Interviewer: The target is hydrogenase maturation factor HypA, from Bacillota.

Target sequence: MHELSLMEGVMEIVKDSAAQNNIKRVKHLKLVVGKFSMALPDSLRFAFDALAGVEELFQGAVLEIEEKDIICLCQQCQQRTTIEDGFHFVCSSCGSIRLEIVQGRELYLDYYEGDEN

Starting minibinder: VKRFRLEMEWDPEKEVWRYRNSNGELLEYHNHFDSERDRLFHALLKIAKFLFRLAKKLGDEEAVEKVKKIFKEIKKIFKQ

This is the structural model for those sequences.
């Protein structure tokens, strides 16, 4: 996973939006990251720290990450199972391995906040 | 403080961000970094962070400013 590339894209898109909205300082960013997205929160935080430290727009900005659990829909019994360890893809109700991932692949920016001064 | 909700989502197949700009246009942000460039960029930033912390610990303000310039140059090299 290229967490540095991911974060660079977030910051460039936010920078473009901030310029259009006369935002001089970004205060807060919130990412939503699924546990099956293959992006690691610790690596994303490291990337943010490295990239934000040299951009005046992001000085002092806080990165919030919301993690989403892996939730599967069983194709056999239609019950939902949370895959807590990320490895055992088995329906907790009926033992089937015929699962569809319905949550856990998310990777998006929820919002950012900033000031005009 | 103003809050902005952006339409942007990662496309894992193309490895790009899809987003909507201020004109309502749907665009793709293409990072020019591949995995080797990302690893090199990451390694250079780790070294620069270490030097920054060391310069601050020693109280060498000239070294601190030089390391800040190094951070800027590293980003410039990998931005294109």
């Amino acid at each position: 996973m290229h967490e540095l590339s991911l974060m660079e894209g977030v910051m460039e898109i936010v920078k473009d939006s901030a310029a259009q909205n006369n935002i001089k300082r970004v205060k807060h960013l919130k990412l939503v990251v699924g546990k099956f997205s293959m992006a690691l929160p610790d690596s994303l935080r490291f990337a943010f720290d490295a990239l934000a430290g040299v951009e005046e727009l992001f000085q002092g900005a806080v990165l919030e990450i919301e993690e989403k659990d892996i939730i599967c829909l069983c194709q056999q019994c239609q019950q939902r199972t949370t895959i807590e360890d990320g490895f055992h893809f088995v329906c907790s109700s009926c033992g089937s391995i015929r699962l569809e991932i319905v949550q856990g692949r998310e990777l998006y920016l929820d919002y950012y906040e900033g000031d005009e001064n | 403080v103003k809050r902005f909700r952006l339409e942007m989502e990662w496309d894992p197949e193309k490895e790009v961000w899809r987003y909507r700009n201020s004109n309502g246009e749907l665009l793709e942000y293409h990072n020019h970094f591949d995995s080797e460039r990302d690893r090199l960029f990451h390694a250079l930033l780790k070294i620069a962070k270490f030097l920054f912390r060391l310069a601050k610990k020693l109280g060498d303000e000239e070294a601190v400013e030089k390391v800040k310039k190094i951070f800027k140059e590293i980003k410039k090299i990998f931005k294109q």

The structures, and whether a swap strengthens, weakens or preserves binding, are computed rather than measured.

In the first trial, does W10D give this binder better predicted affinity than the starting design has?

Designer: No, poorer affinity, so the start remains the running best. Binder Trp10 rests against the target's Leu6 and Leu107 and forms a backbone hydrogen bond with Leu107. With aspartate, no reliable binding arrangement emerges. A small, charged side chain is probably a poor partner for those greasy leucines.

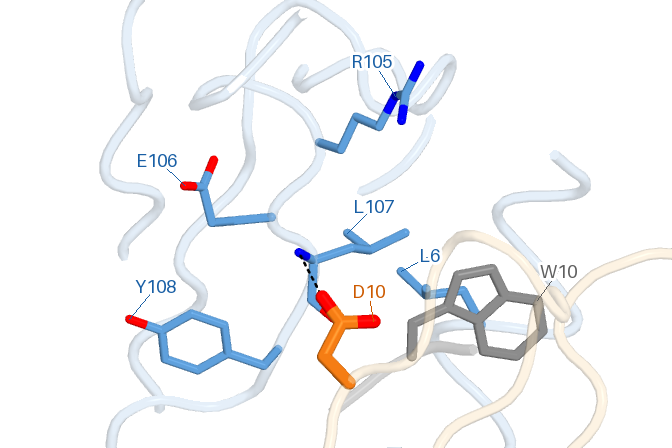
W10D near target Leu6, Leu107 and Tyr108, with the old side chain gray, the new one orange and target residues blue. These views use one predicted model apiece and draw its polar contacts as dashes; the discussion ignores those that don't recur across predictions.

Interviewer: How's predicted binding affected by F41L?

Designer: It isn't, really, and Phe41 stays. At this position in the binder's first helix, neither residue touches the target consistently. Neighboring His42 loses its contact with target Leu4, at no evident cost.

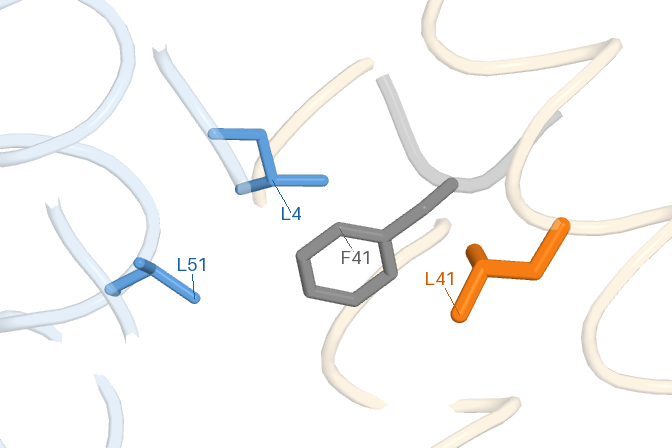
F41L, shown with target Leu4 and Leu51.

Interviewer: True or false: relative to the running best, W17V would be expected to favor binding.

Designer: False; it is predicted to disfavor binding and is dropped. Trp17, on the binder's third strand, lies against target Leu6, Gly9, Val10, Ile13, Leu107 and Tyr108, and hydrogen-bonds to the Leu6 backbone. The valine variant cannot be placed with confidence. Valine is hydrophobic too, but likely too small to fill that space, and its side chain cannot donate a hydrogen bond.

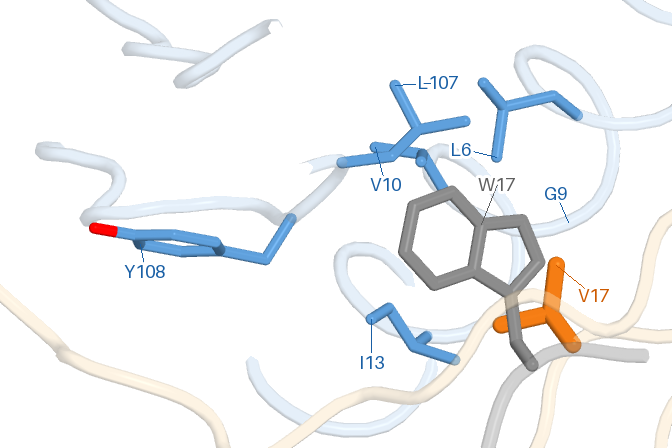
W17V among target Leu6, Gly9, Val10, Ile13, Leu107 and Tyr108.

Interviewer: Does R5W give better predicted affinity than the running best has?

Designer: No, about equal affinity, so Arg5 stays. This binder loop position gives up its salt bridge to target Asp110 but still touches Tyr111. Among other adjustments, binder Met8 gains a backbone hydrogen bond with target Leu109, which may offset the loss.

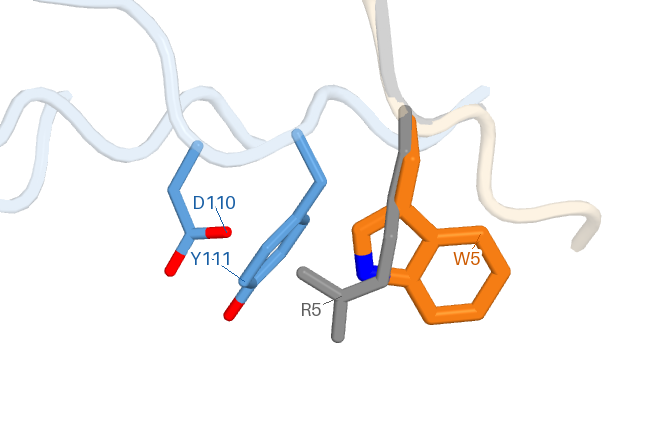
R5W beside target Asp110 and Tyr111.

Interviewer: How's modelled binding affected by W10V?

Designer: Negatively, so the binder keeps Trp10. As with aspartate, its placement on the target becomes uncertain. Valine is uncharged, so charge alone cannot explain both results. Covering target Leu6 and Leu107 seems to take a larger side chain.

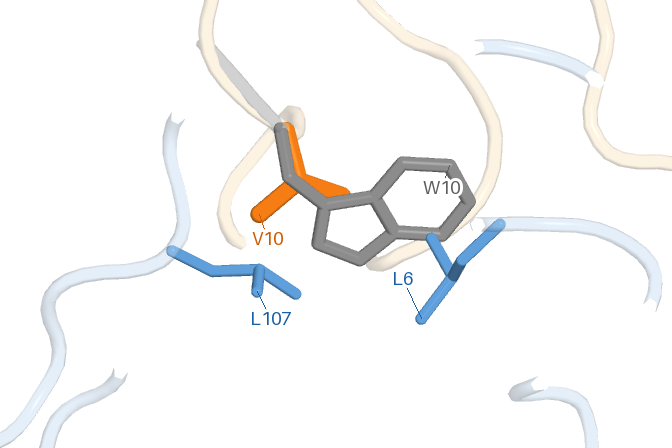
W10V beside target Leu6 and Leu107.

Interviewer: True or false: K49L is predicted to favor binding over the running best.

Designer: True, and this becomes the running best. Lys49, on the binder's first helix, lies against target Asp49 and Ala50. With leucine the binder shifts, and the new side chain meets target Met1, Leu4, Ser43 and Phe46. That largely nonpolar patch plausibly suits leucine better than a charged residue. Binder His42 also gains a hydrogen bond to target Glu8, while some contacts elsewhere lapse.

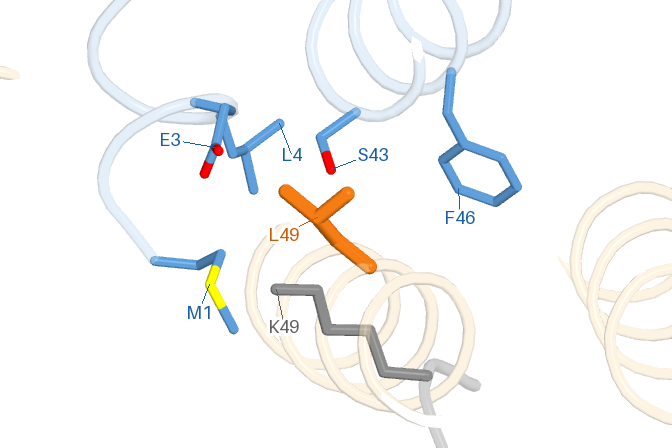
K49L with target Met1, Leu4, Ser43 and Phe46, the old binder laid onto the new pose.

Interviewer: Does R5Q+W10I+W17E improve on the running best's predicted affinity?

Designer: No, it gives far poorer affinity and is discarded. No dependable complex is predicted. The swaps remove binder Arg5, which pairs with target Asp110, and both tryptophans covering target Leu6 and Leu107. The earlier single swaps make the tryptophans the likelier cause, but this trial cannot separate the effects.

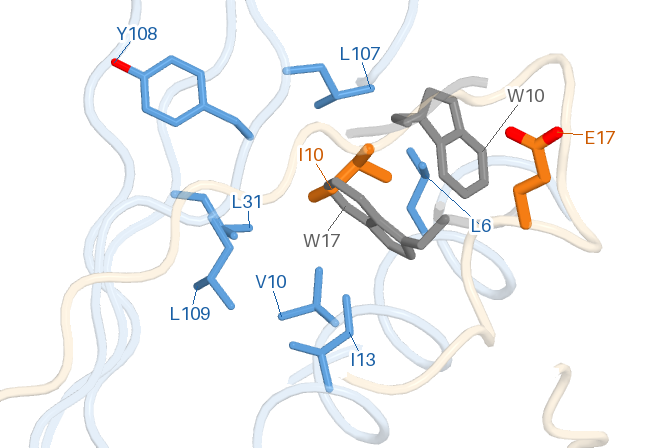
W10I+W17E near target Leu6, Val10, Ile13 and Leu107.

Interviewer: How's predicted binding affected by F4D+Y19L+L45N?

Designer: Very negatively, and the running best stands. Beforehand, binder Phe4 nestles against target Asn21, Ile23 and Tyr112, binder Tyr19 touches target Ile13, and binder Leu45 meets target Leu4 and Ala50. Afterward, the binder has no trustworthy placement. Putting polar groups on hydrophobic surfaces may be responsible, though no single swap can be blamed.

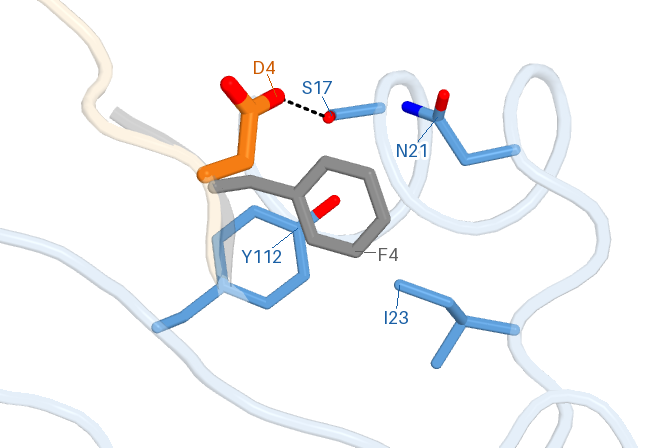
F4D among target Ser17, Asn21, Ile23 and Tyr112.

Interviewer: True or false: relative to the running best, H42Q would favor binding in the model.

Designer: False; it would disfavor it, so His42 stays. This residue in the binder's first helix touches and hydrogen-bonds to target Glu8. Glutamine can form hydrogen bonds too, yet finds no lasting partner, and binder Asn31 also loses its bond to that glutamate. The ring may hold a donor in place better than a flexible chain does.

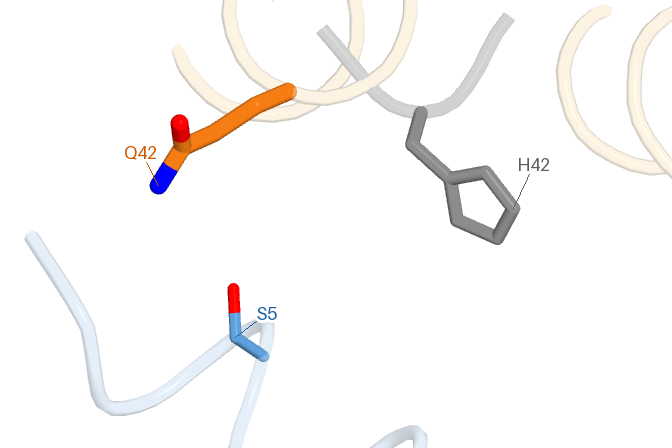
H42Q with target Ser5, the old binder laid onto the new pose.

Interviewer: Does Y19W give this binder better computed affinity?

Designer: No, about equal affinity, and Tyr19 is retained. Either ring reaches from the binder's third strand to target Ile13, so the extra bulk appears to add little.

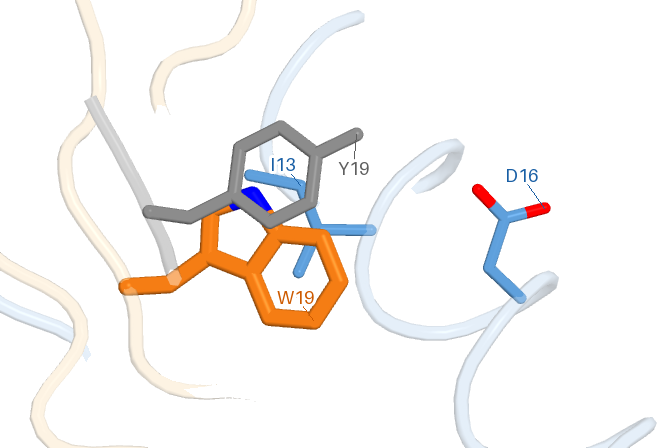
Y19W beside target Ile13 and Asp16.

Interviewer: How's predicted binding affected by F4I+W10M+F52V?

Designer: Negatively, and none is carried forward. Binder Ile4 keeps target Asn21 and Tyr112 but loses Ile23. Binder Met10 keeps target Leu6 and Leu107 but loses Ser5, and binder Val52 keeps target Phe46 but loses Asp42. Trading aromatic rings for smaller side chains seems to thin the packing despite added backbone hydrogen bonds, but each swap's share is unknown.

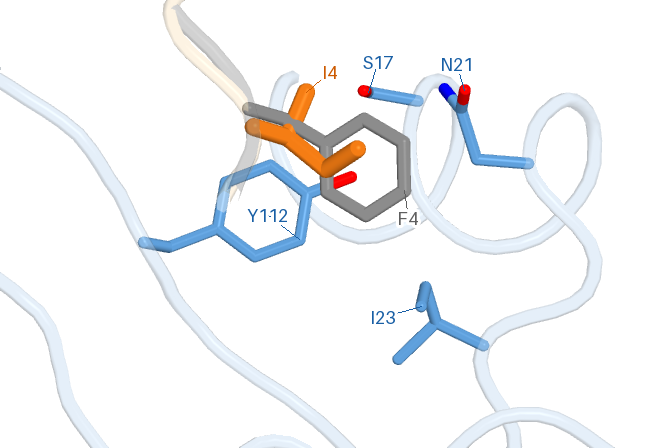
F4I among target Ser17, Asn21, Ile23 and Tyr112.

Interviewer: True or false: W10Y is expected to favor binding over the running best.

Designer: False; predicted binding is essentially unaffected, so Trp10 stays. Tyrosine still covers target Ser5, Leu6 and Leu107, reaches His2, and hydrogen-bonds to Ser5 and, through its backbone, to Leu107. Set beside aspartate and valine, this suggests that a broad aromatic ring is what the position needs.

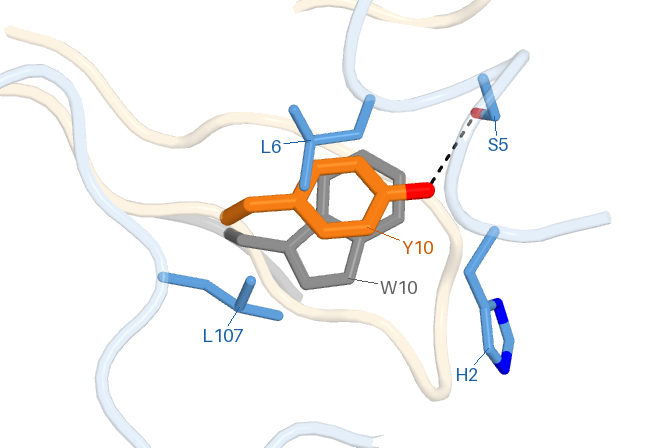
W10Y with target His2, Ser5, Leu6 and Leu107.

Interviewer: Does V1N+L45G+K46A give better predicted affinity than the running best has?

Designer: Yes, far better affinity, and all three enter the running best. At the binder's tip, Val1 touches target Glu113 and has a backbone hydrogen bond to Asp115, whereas Asn1 hydrogen-bonds to target Glu113 and the Gly114 backbone. In the binder's first helix, Leu45 contacts target Leu4 and Ala50, while glycine only grazes Leu4. Binder position 46 trades target Leu4 for Met1.

Elsewhere, binder Met8 gains a backbone hydrogen bond with target Leu109, and binder Glu9 meets target Tyr108. Smaller helix side chains may let the binder settle better, but the contacts don't clearly explain so large a gain, and no swap is tested alone.

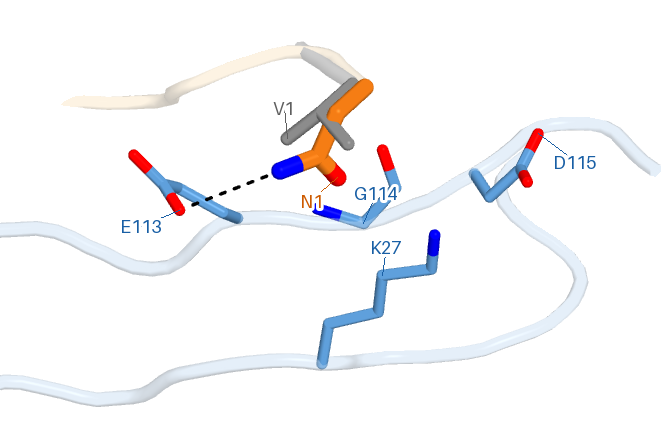
V1N near target Lys27, Glu113, Gly114 and Asp115.

Interviewer: How's modelled binding affected by N31T?

Designer: It isn't, really, so Asn31 remains. Both residues touch target Ser5 from a binder loop. Some contacts elsewhere fade, including the backbone bond between binder Met8 and target Leu109, which cautions against crediting that bond for the previous gain.

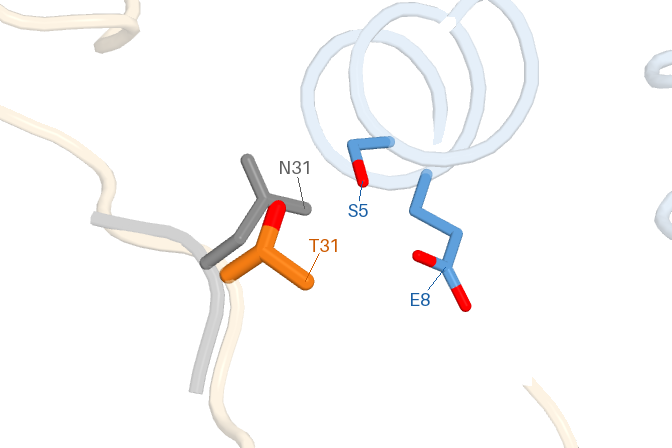
N31T beside target Ser5 and Glu8.

Interviewer: True or false: relative to the running best, K75V is predicted to favor binding.

Designer: True, and it joins the running best. Lys75, on the binder's second helix, lies against target Leu51 and Val54. Valine keeps both and adds Ala50, and a compact, uncharged side chain probably suits this nonpolar surface better. New links may also help: a hydrogen bond from binder Ser22 to target Asn21, and a salt bridge from binder Lys79 to target Glu8.

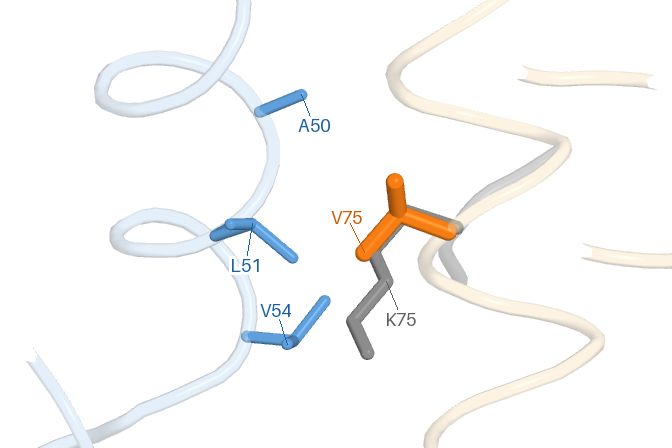
K75V beside target Ala50, Leu51 and Val54.

Interviewer: Does R53K give better predicted affinity than the running best has?

Designer: No, about equal affinity, so Arg53 stays. From the binder's first helix, arginine forms a salt bridge with target Glu3, touches Leu40 and hydrogen-bonds to Ser43. Lysine keeps only the salt bridge, suggesting that the other contacts are dispensable.

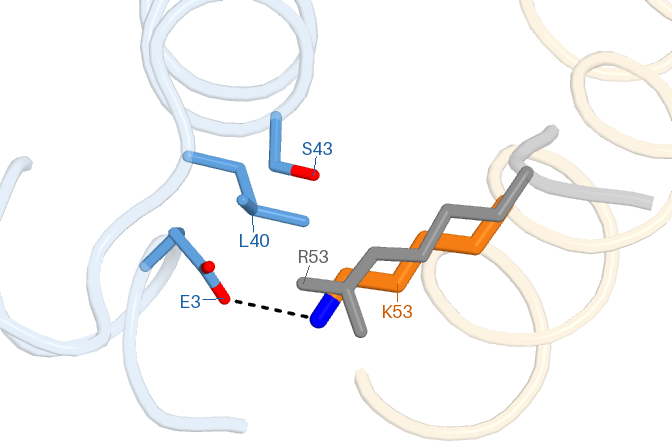
R53K with target Glu3, Leu40 and Ser43.

Interviewer: Which design is best overall?

Designer: The one carrying V1N+L45G+K46A+K49L+K75V. It is predicted to bind far better than the start, with a confidently modelled interface.

Final sequence: NKRFRLEMEWDPEKEVWRYRNSNGELLEYHNHFDSERDRLFHALGAIALFLFRLAKKLGDEEAVEKVKKIFKEIVKIFKQ

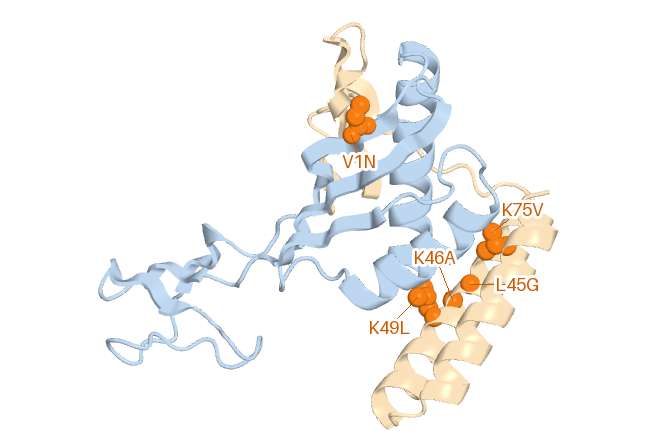
The whole final complex, with the target pale blue, the binder pale orange and side chains that differ from the start as orange spheres.

Interviewer: What does this target want from a binder?

Designer: The predictions favor large aromatic residues over the target's Leu6, Val10, Ile13 and Leu107: tryptophan at binder position 17, and tryptophan or tyrosine at 10. Alongside them, the binder's backbone pairs with the target strand running from Leu107 to Gly114. Keeping binder Phe4 and Phe52 looks prudent, though that evidence comes only from combined swaps.

On the binder's helices, the predictions prefer nonpolar residues to lysine at 49, facing target Phe46, and at 75, facing target Ala50, Leu51 and Val54. They also favor binder His42 for target Glu8, and binder Asn1, Gly45 and Ala46 as a set. Binder positions 5, 19, 31, 41 and 53 tolerate the single swaps tried, without predicted gain.

The changes to avoid are small or acidic side chains at binder positions 10 and 17, glutamine at 42, and stripping several aromatic contacts at once.